Designing an antibody Fv against a bacterial LIC12192 family protein

The surface our binder covers is a mostly helical patch, rich in charged side chains and edged by loops. It belongs to a bacterial sporadic carbohydrate cluster protein of the LIC12192 family, possibly just one domain of it. Every structure and every change in binding here comes from a computer model, and none is measured.

Target: MKGVRGYIFSRSFLGERVPQHVQNIVIRDYCQRNGLHYLLSATEYAMEDCHLILQQVLDELANLDGMILYSLFQLPMDSEIRNRFYDRILSSQKNCYFAVEGLQLNNREDAERIENLWKIKLILPYCLHY

Starting binder: VH: QVQLKQSGPGLVQPGGSLSITCTVSGFALKDSAIHWVRQSPGKGLEWLGVIWILGSKDYNTPFTSRLSINKDNSKSQVFFKMNSLQSNDTAIYYCARFQKRKDDFDAYWGQGTLVTVSA VL: DIQMTQSPVILSVSPGERVSFSCRASQSINDDLHWYQQRTNGSPRLLIKYASTRESGIPSRFSGSGSGTDFTLSINSVESEDIADYYCQQLFKDTATFGAGTKLELK

Structure prediction before any mutation:
Amino acid sequence: MKGVRGYIFSRSFLGERVPQHVQNIVIRDYCQRNGLHYLLSATEYAMEDCHLILQQVLDELANLDGMILYSLFQLPMDSEIRNRFYDRILSSQKNCYFAVEGLQLNNREDAERIENLWKIKLILPYCLHY
Amino acid sequence: QVQLKQSGPGLVQPGGSLSITCTVSGFALKDSAIHWVRQSPGKGLEWLGVIWILGSKDYNTPFTSRLSINKDNSKSQVFFKMNSLQSNDTAIYYCARFQKRKDDFDAYWGQGTLVTVSA
Amino acid sequence: DIQMTQSPVILSVSPGERVSFSCRASQSINDDLHWYQQRTNGSPRLLIKYASTRESGIPSRFSGSGSGTDFTLSINSVESEDIADYYCQQLFKDTATFGAGTKLELK
């Protein structure tokens, strides 16, 4: 039986710092509630803007049922790189989950929704300032 | 019914450029990846590249510097362009849809476009 | 990366005979192996998907088997319309790799 690979950060993302064990608890809880076979998580390097481990999980995907990130805001900051990630997930026929947001990436509409959440997240600090 | 229709055959001078339009019907281009494959007597079927659902692209390494794939979802058209053609680029070029689904797989090919590179 | 080796290069048989085509992958591709038929001047036509599942409209005389690295396409009673080239294709890591093909001809 294959399973779902977790993906967590060893660093902050968008100003938020979450201990690794808390990220894993949230991922494990999501997998348990949704009947997913949780495989241990891969931890991203602490270097800013580094997503080498995310790429390793994508390269592993053919041997998995899917992957689960702690949060969709751990995806790359560059929207073109995020769209490449979405294309790889959508072409793989494998599942991709975001534990904090309770979202899945199954089709183009899901990718568009995730991008809208990114736009809102990046704009909100400036709107509230003004 | 799913169809992929390619623009007609071309004669190209060495160093010239190749452009092929693949027009699709029977499915939404915005929801599918389109692959390009060529076939020559010496190399058989050779994968050239793909344009994915959201527009990202992958090219086979030997072609990275001279291949460009683009699409227009509203026109249901995929555009293949290759530059700097030489005689060994003479081949039949195909657009194809290779789509995996849970426990299923679809493969549809265009009719092919013969491209001849001659002095 | 993943290489696909087909054998033999040519199969010559009489109508009604059983034939088998071999395809071997350089590493495990699970069952992500697909078989195509290509007649002279035609585009490749999908016959077998995921190693063993016949595509809709393909005659029952065609069958496929195998997983991992070794795969076989079989025609249990060859007909004249089966004269064609046969290719295997892997899609295990989203790029395509094809075998060199096997030519089927009748005596």

Binder residues are marked VH or VL and numbered sequentially along each chain; unmarked residues are the target's. Each design is built on and compared with the reference, the best design so far.

1. Problem: Sort VH L54→E with VH K100→Y into one of three predicted bins: stronger binder, weaker binder, or no change. Solution: A much weaker predicted binder. In the reference, VH L54 in CDR-H2 packs against Y86, D87, L90 and R108, while VH K100 in CDR-H3 makes a backbone hydrogen bond to Q93. The variant has no reliable pose. Putting a carboxylate beside D87 and nonpolar neighbours is plausibly costly, though we cannot separate the two substitutions. Both are dropped.

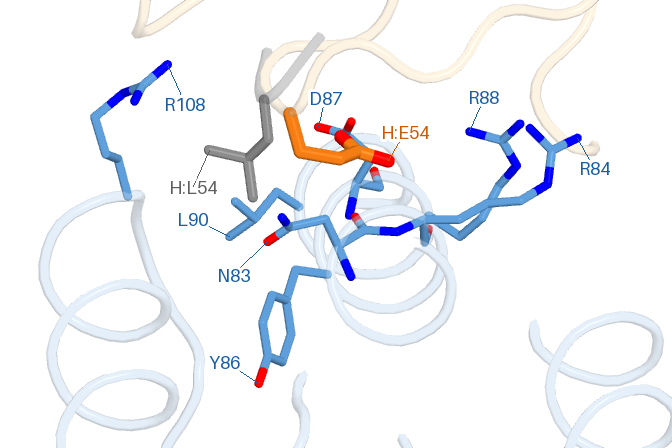
VH L54→E, laid onto the reference pose near Y86, D87 and L90, with the old side chain gray, the new one orange and target residues blue. Dashes in these pictures mark polar contacts in a single prediction; only those that persist from model to model count as bonds in the text.

2. Problem: Briefly, what do VH L54→F, VH S56→T and VL D94→F do to predicted binding? Solution: They improve it. VH F54 keeps the leucine's contacts and also reaches N83 and A111. VH T56, also in CDR-H2, preserves the serine's hydrogen bonds to D87 but stops packing on R84. In CDR-L3, VL D94 only grazes S91 and S92, whereas VL F94 rests against R88 and S91. Elsewhere, VH K30 and VH I53 exchange backbone hydrogen bonds to R108 for packing, VH D31 gains a salt bridge to it, and VH K57 loses its backbone bond to R84. Broader aromatic packing may explain the gain, but the credit is shared. This becomes the reference.

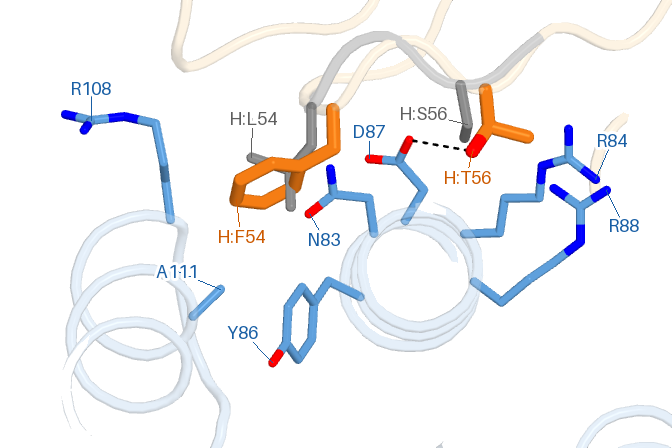
VH L54→F and VH S56→T, with N83, Y86, D87, R108 and A111.

3. Problem: Categorise the predicted effect of VH G55→S: affinity-enhancing, affinity-reducing, or affinity-neutral. Solution: Affinity-enhancing in the model. The CDR-H2 glycine has a backbone hydrogen bond to D87, yet the serine hardly meets that residue. The gains are next door: VH T56 now packs on N83, and VH K57 recovers its backbone bond to R84. Serine, being less flexible, may settle the loop into a better shape. We carry it forward.

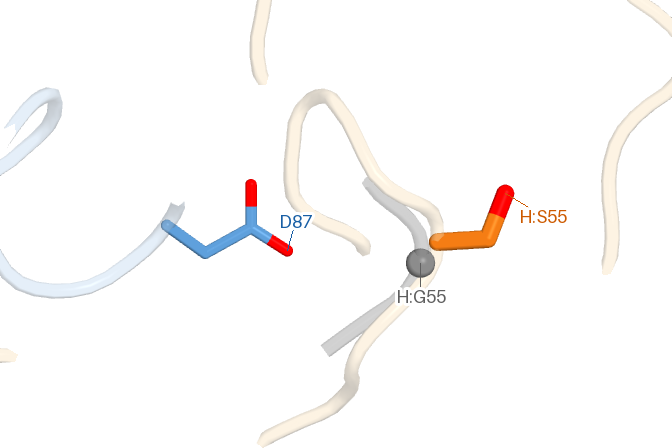
VH G55→S beside D87.

4. Problem: Is the variant with VH T56→V, VL F92→H and VL F94→L predicted to hold the target as well as before? Solution: No, it is predicted to hold far less well. VH T56 currently hydrogen-bonds to R84 and D87, and valine has its shape without its hydroxyl. In CDR-L3, VL F92 lies against A62 and VL F94 against R88; one turns more polar and the other loses its ring. Any of these could matter, and no dependable pose emerges to tell us which. The reference stands.

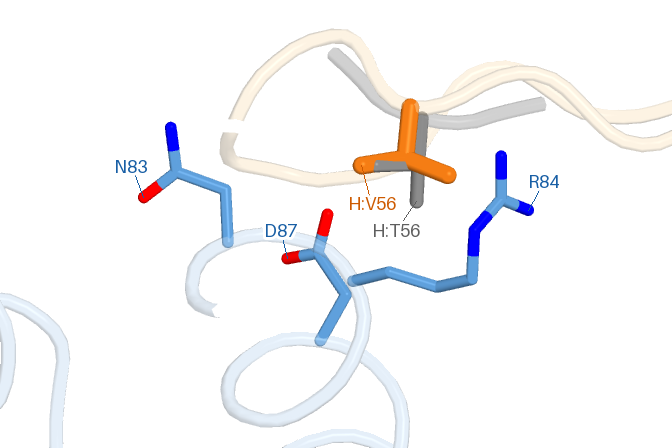
VH T56→V, with N83, R84 and D87.

5. Problem: Into which predicted bin go VH I53→D, VH D58→W and VH K102→L: stronger, weaker, or unchanged? Solution: A far weaker predicted binder, which the model cannot place convincingly. In CDR-H2, VH I53 packs on L90 and R108 with its backbone bonded to D87, and VH D58 forms salt bridges with R84 and R88. VH K102 in CDR-H3 merely brushes Q93. Adding charge beside L90 and removing it beside the arginines both look unfavorable, though neither is isolated here. We keep none of them.

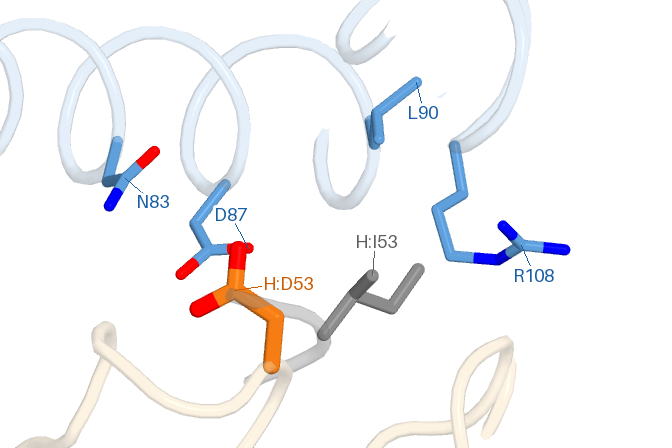
VH I53→D, laid onto the reference pose near D87, L90 and R108.

6. Problem: In brief, how do VH W52→Y, VH I53→V and VH F54→H affect predicted binding? Solution: They impair it severely, leaving no trustworthy pose. These CDR-H2 neighbours all surround D87: VH W52 also covers S91, VH I53 touches L90, and VH F54 spreads from N83 to A111. Each replacement is smaller, and histidine is considerably more polar than phenylalanine. Lost packing is a reasonable guess, but this design cannot locate the cause. The reference is unchanged.

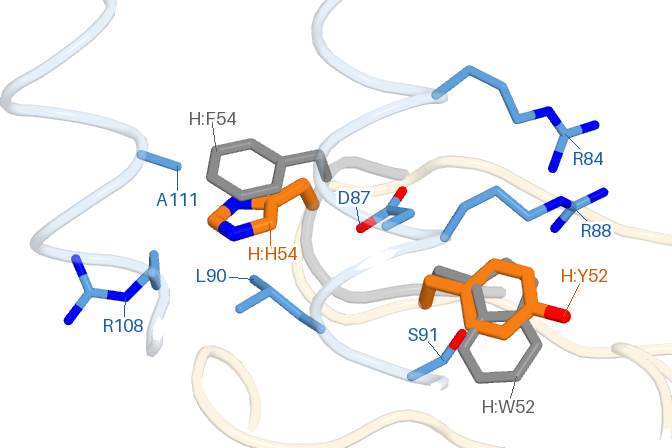
VH F54→H and VH W52→Y, laid onto the reference pose near D87, L90, S91 and A111.

7. Problem: Are VH D58→N and VL F92→T together predicted to be affinity-enhancing, affinity-reducing, or affinity-neutral? Solution: Strongly affinity-reducing, by prediction. Asparagine resembles VH D58 in size but lacks the charge that pairs with R84 and R88. Threonine removes the ring that VL F92 sets against A62. With no reliable pose, either loss or both may be responsible. We discard the pair.

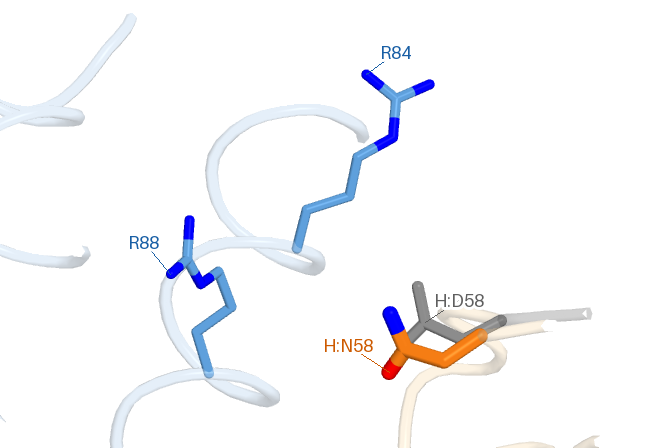
VH D58→N, with R84 and R88.

8. Problem: Does the VH I53→V variant, in the model, still hold the target as well as before? Solution: Yes, it is predicted to hold about as well. Valine, one carbon shorter, gives up the contact with L90 but retains the packing on R108 and the backbone bond to D87. That touch on L90 therefore seems dispensable, and this substitution alone is unlikely to explain design 6. With no clear gain, isoleucine stays.

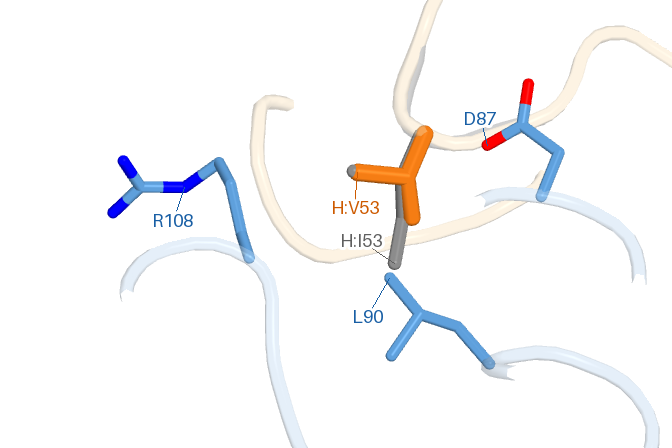
VH I53→V, with D87, L90 and R108.

9. Problem: Sort VH K100→R by predicted binding: stronger, weaker, or no change. Solution: Essentially no predicted change. The lysine packs against Q93 and makes a backbone hydrogen bond to it, while the arginine instead bonds to the backbone of S91. Both are long and positive, and one polar contact apparently compensates for the other. We retain lysine.

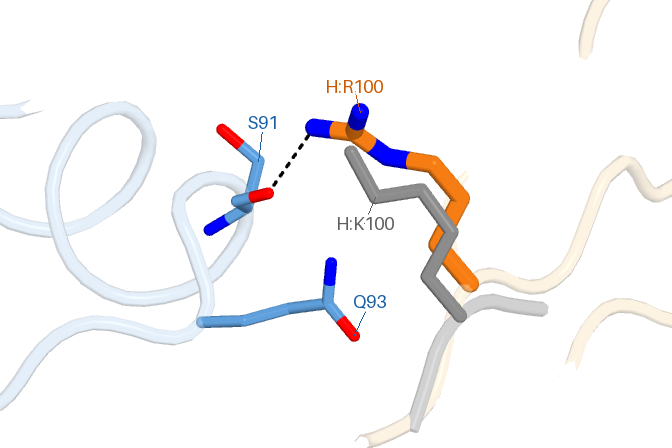
VH K100→R, with S91 and Q93.

10. Problem: Briefly, VH W52→Y with VH F98→L, and predicted binding? Solution: The pair improves it. Tyrosine keeps the tryptophan's packing on D87 and S91 and adds a hydrogen bond to R88, a natural use for its hydroxyl. VH 98 in CDR-H3 has no steady target contact as either residue, so any effect there is probably indirect. The new bond is an attractive explanation, but is not tested alone. Since VH Y52 and VH V53 are each tolerated in other designs, suspicion in design 6 now leans toward VH H54. This pair enters the reference.

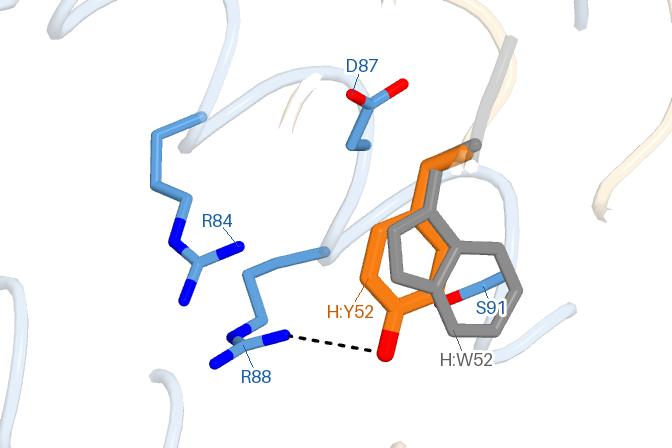
VH W52→Y, with D87, R88 and S91.

11. Problem: Categorise VH R101→Q as predicted to enhance, reduce, or leave affinity alone. Solution: Roughly affinity-neutral in the model. This CDR-H3 position only skims Q93, whether it holds arginine or glutamine. Its positive charge seems to contribute little at the rim of the interface. The reference keeps arginine.

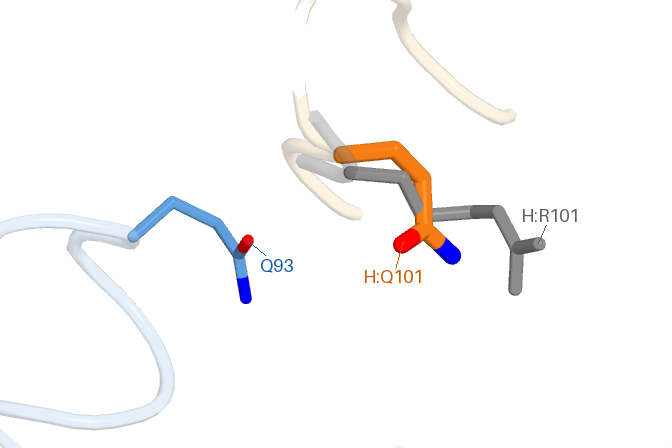
VH R101→Q near Q93.

12. Problem: Is the VL N30→Y variant expected to hold the target as well as the reference does? Solution: Yes, about equally well by prediction. The CDR-L1 asparagine makes only glancing contact with K2, A62 and N63. The longer tyrosine packs on K2 and hydrogen-bonds to N63, yet brings no clear benefit, perhaps because contacts with exposed loops compete with water. We leave it out.

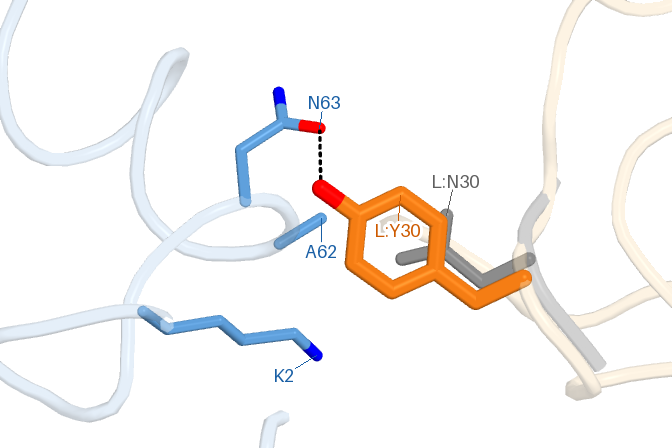
VL N30→Y, with K2, A62 and N63.

13. Problem: Which predicted bin takes VH D58→W: stronger binder, weaker binder, or no change? Solution: A much weaker predicted binder, with no credible pose. A bulky neutral ring replaces the carboxylate that bridges R84 and R88, and this time the substitution stands alone. It could account for design 5 by itself. Crowding may contribute, but lost charge would also fit the asparagine in design 7. Aspartate stays.

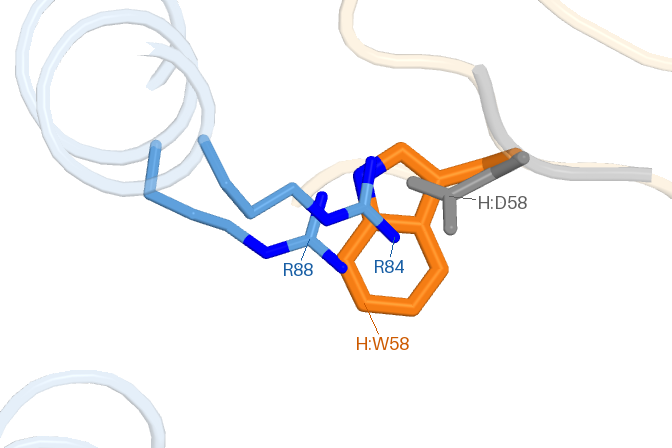
VH D58→W, laid onto the reference pose near R84 and R88.

14. Problem: In short, what does VL N30→Q do to predicted binding? Solution: It has no appreciable effect. The extra methylene lets the amide hydrogen-bond to K2 and N63, which asparagine scarcely reaches. As with tyrosine, additional contacts at this edge seem to be worth little. The reference does not change.

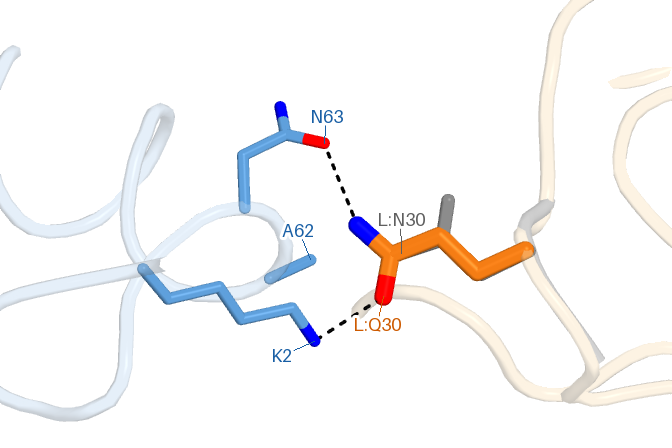
VL N30→Q, with K2, A62 and N63.

15. Problem: Categorise VH F54→E with VL F94→D by predicted affinity: enhancing, reducing, or neutral. Solution: Sharply affinity-reducing in the model, and no convincing pose remains. VH F54 packs against N83, Y86, D87, R108 and A111, and VL F94 against R88; both rings become carboxylates. Glutamate at VH 54 also appears in design 1, which suggests that it suits the neighbourhood of D87 poorly, although it is never tested alone. We adopt neither.

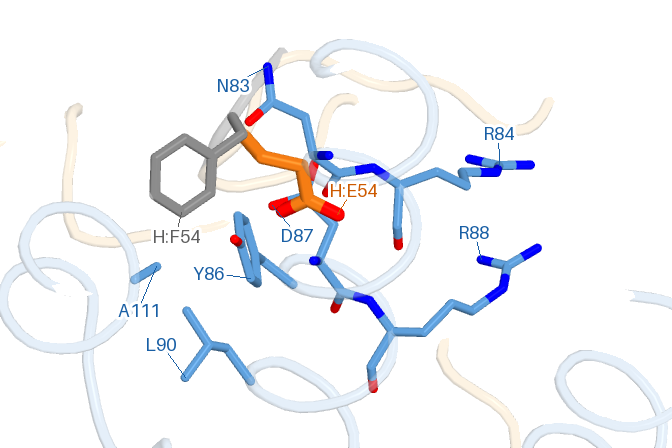
VH F54→E, laid onto the reference pose near Y86, D87, L90 and A111.

The best overall is design 10, which carries VH W52→Y, VH L54→F, VH G55→S, VH S56→T, VH F98→L and VL D94→F. It has a confidently modelled interface and is predicted to bind far better than the starting Fv.

Final binder: VH: QVQLKQSGPGLVQPGGSLSITCTVSGFALKDSAIHWVRQSPGKGLEWLGVIYIFSTKDYNTPFTSRLSINKDNSKSQVFFKMNSLQSNDTAIYYCARLQKRKDDFDAYWGQGTLVTVSA VL: DIQMTQSPVILSVSPGERVSFSCRASQSINDDLHWYQQRTNGSPRLLIKYASTRESGIPSRFSGSGSGTDFTLSINSVESEDIADYYCQQLFKFTATFGAGTKLELK

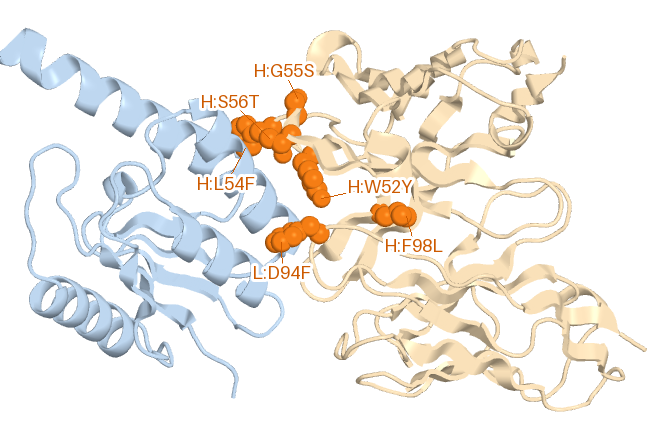
The final complex, with the target pale blue, the binder pale orange and side chains that differ from the start as orange spheres.

What does this target want from a binder? The predictions favor a CDR-H2 fitted closely to the helix bearing R84, D87 and R88. That means tyrosine at VH 52, a branched nonpolar residue at VH 53, phenylalanine at VH 54, serine over glycine at VH 55, a hydroxyl at VH 56, and aspartate at VH 58 facing the arginines. Around this core, the best design sets VH D31 against R108, VL F92 against A62 and VL F94 against R88. Support is most direct for VH 55 and VH 58, since the other preferences rest largely on grouped substitutions. VL 30, VH 100 and VH 101 accept the replacements tried without clear gain. The predictions argue against replacing VH D58, putting acidic or more polar side chains at VH 53 and VH 54, or giving up the VH 56 hydroxyl and the CDR-L3 phenylalanines together.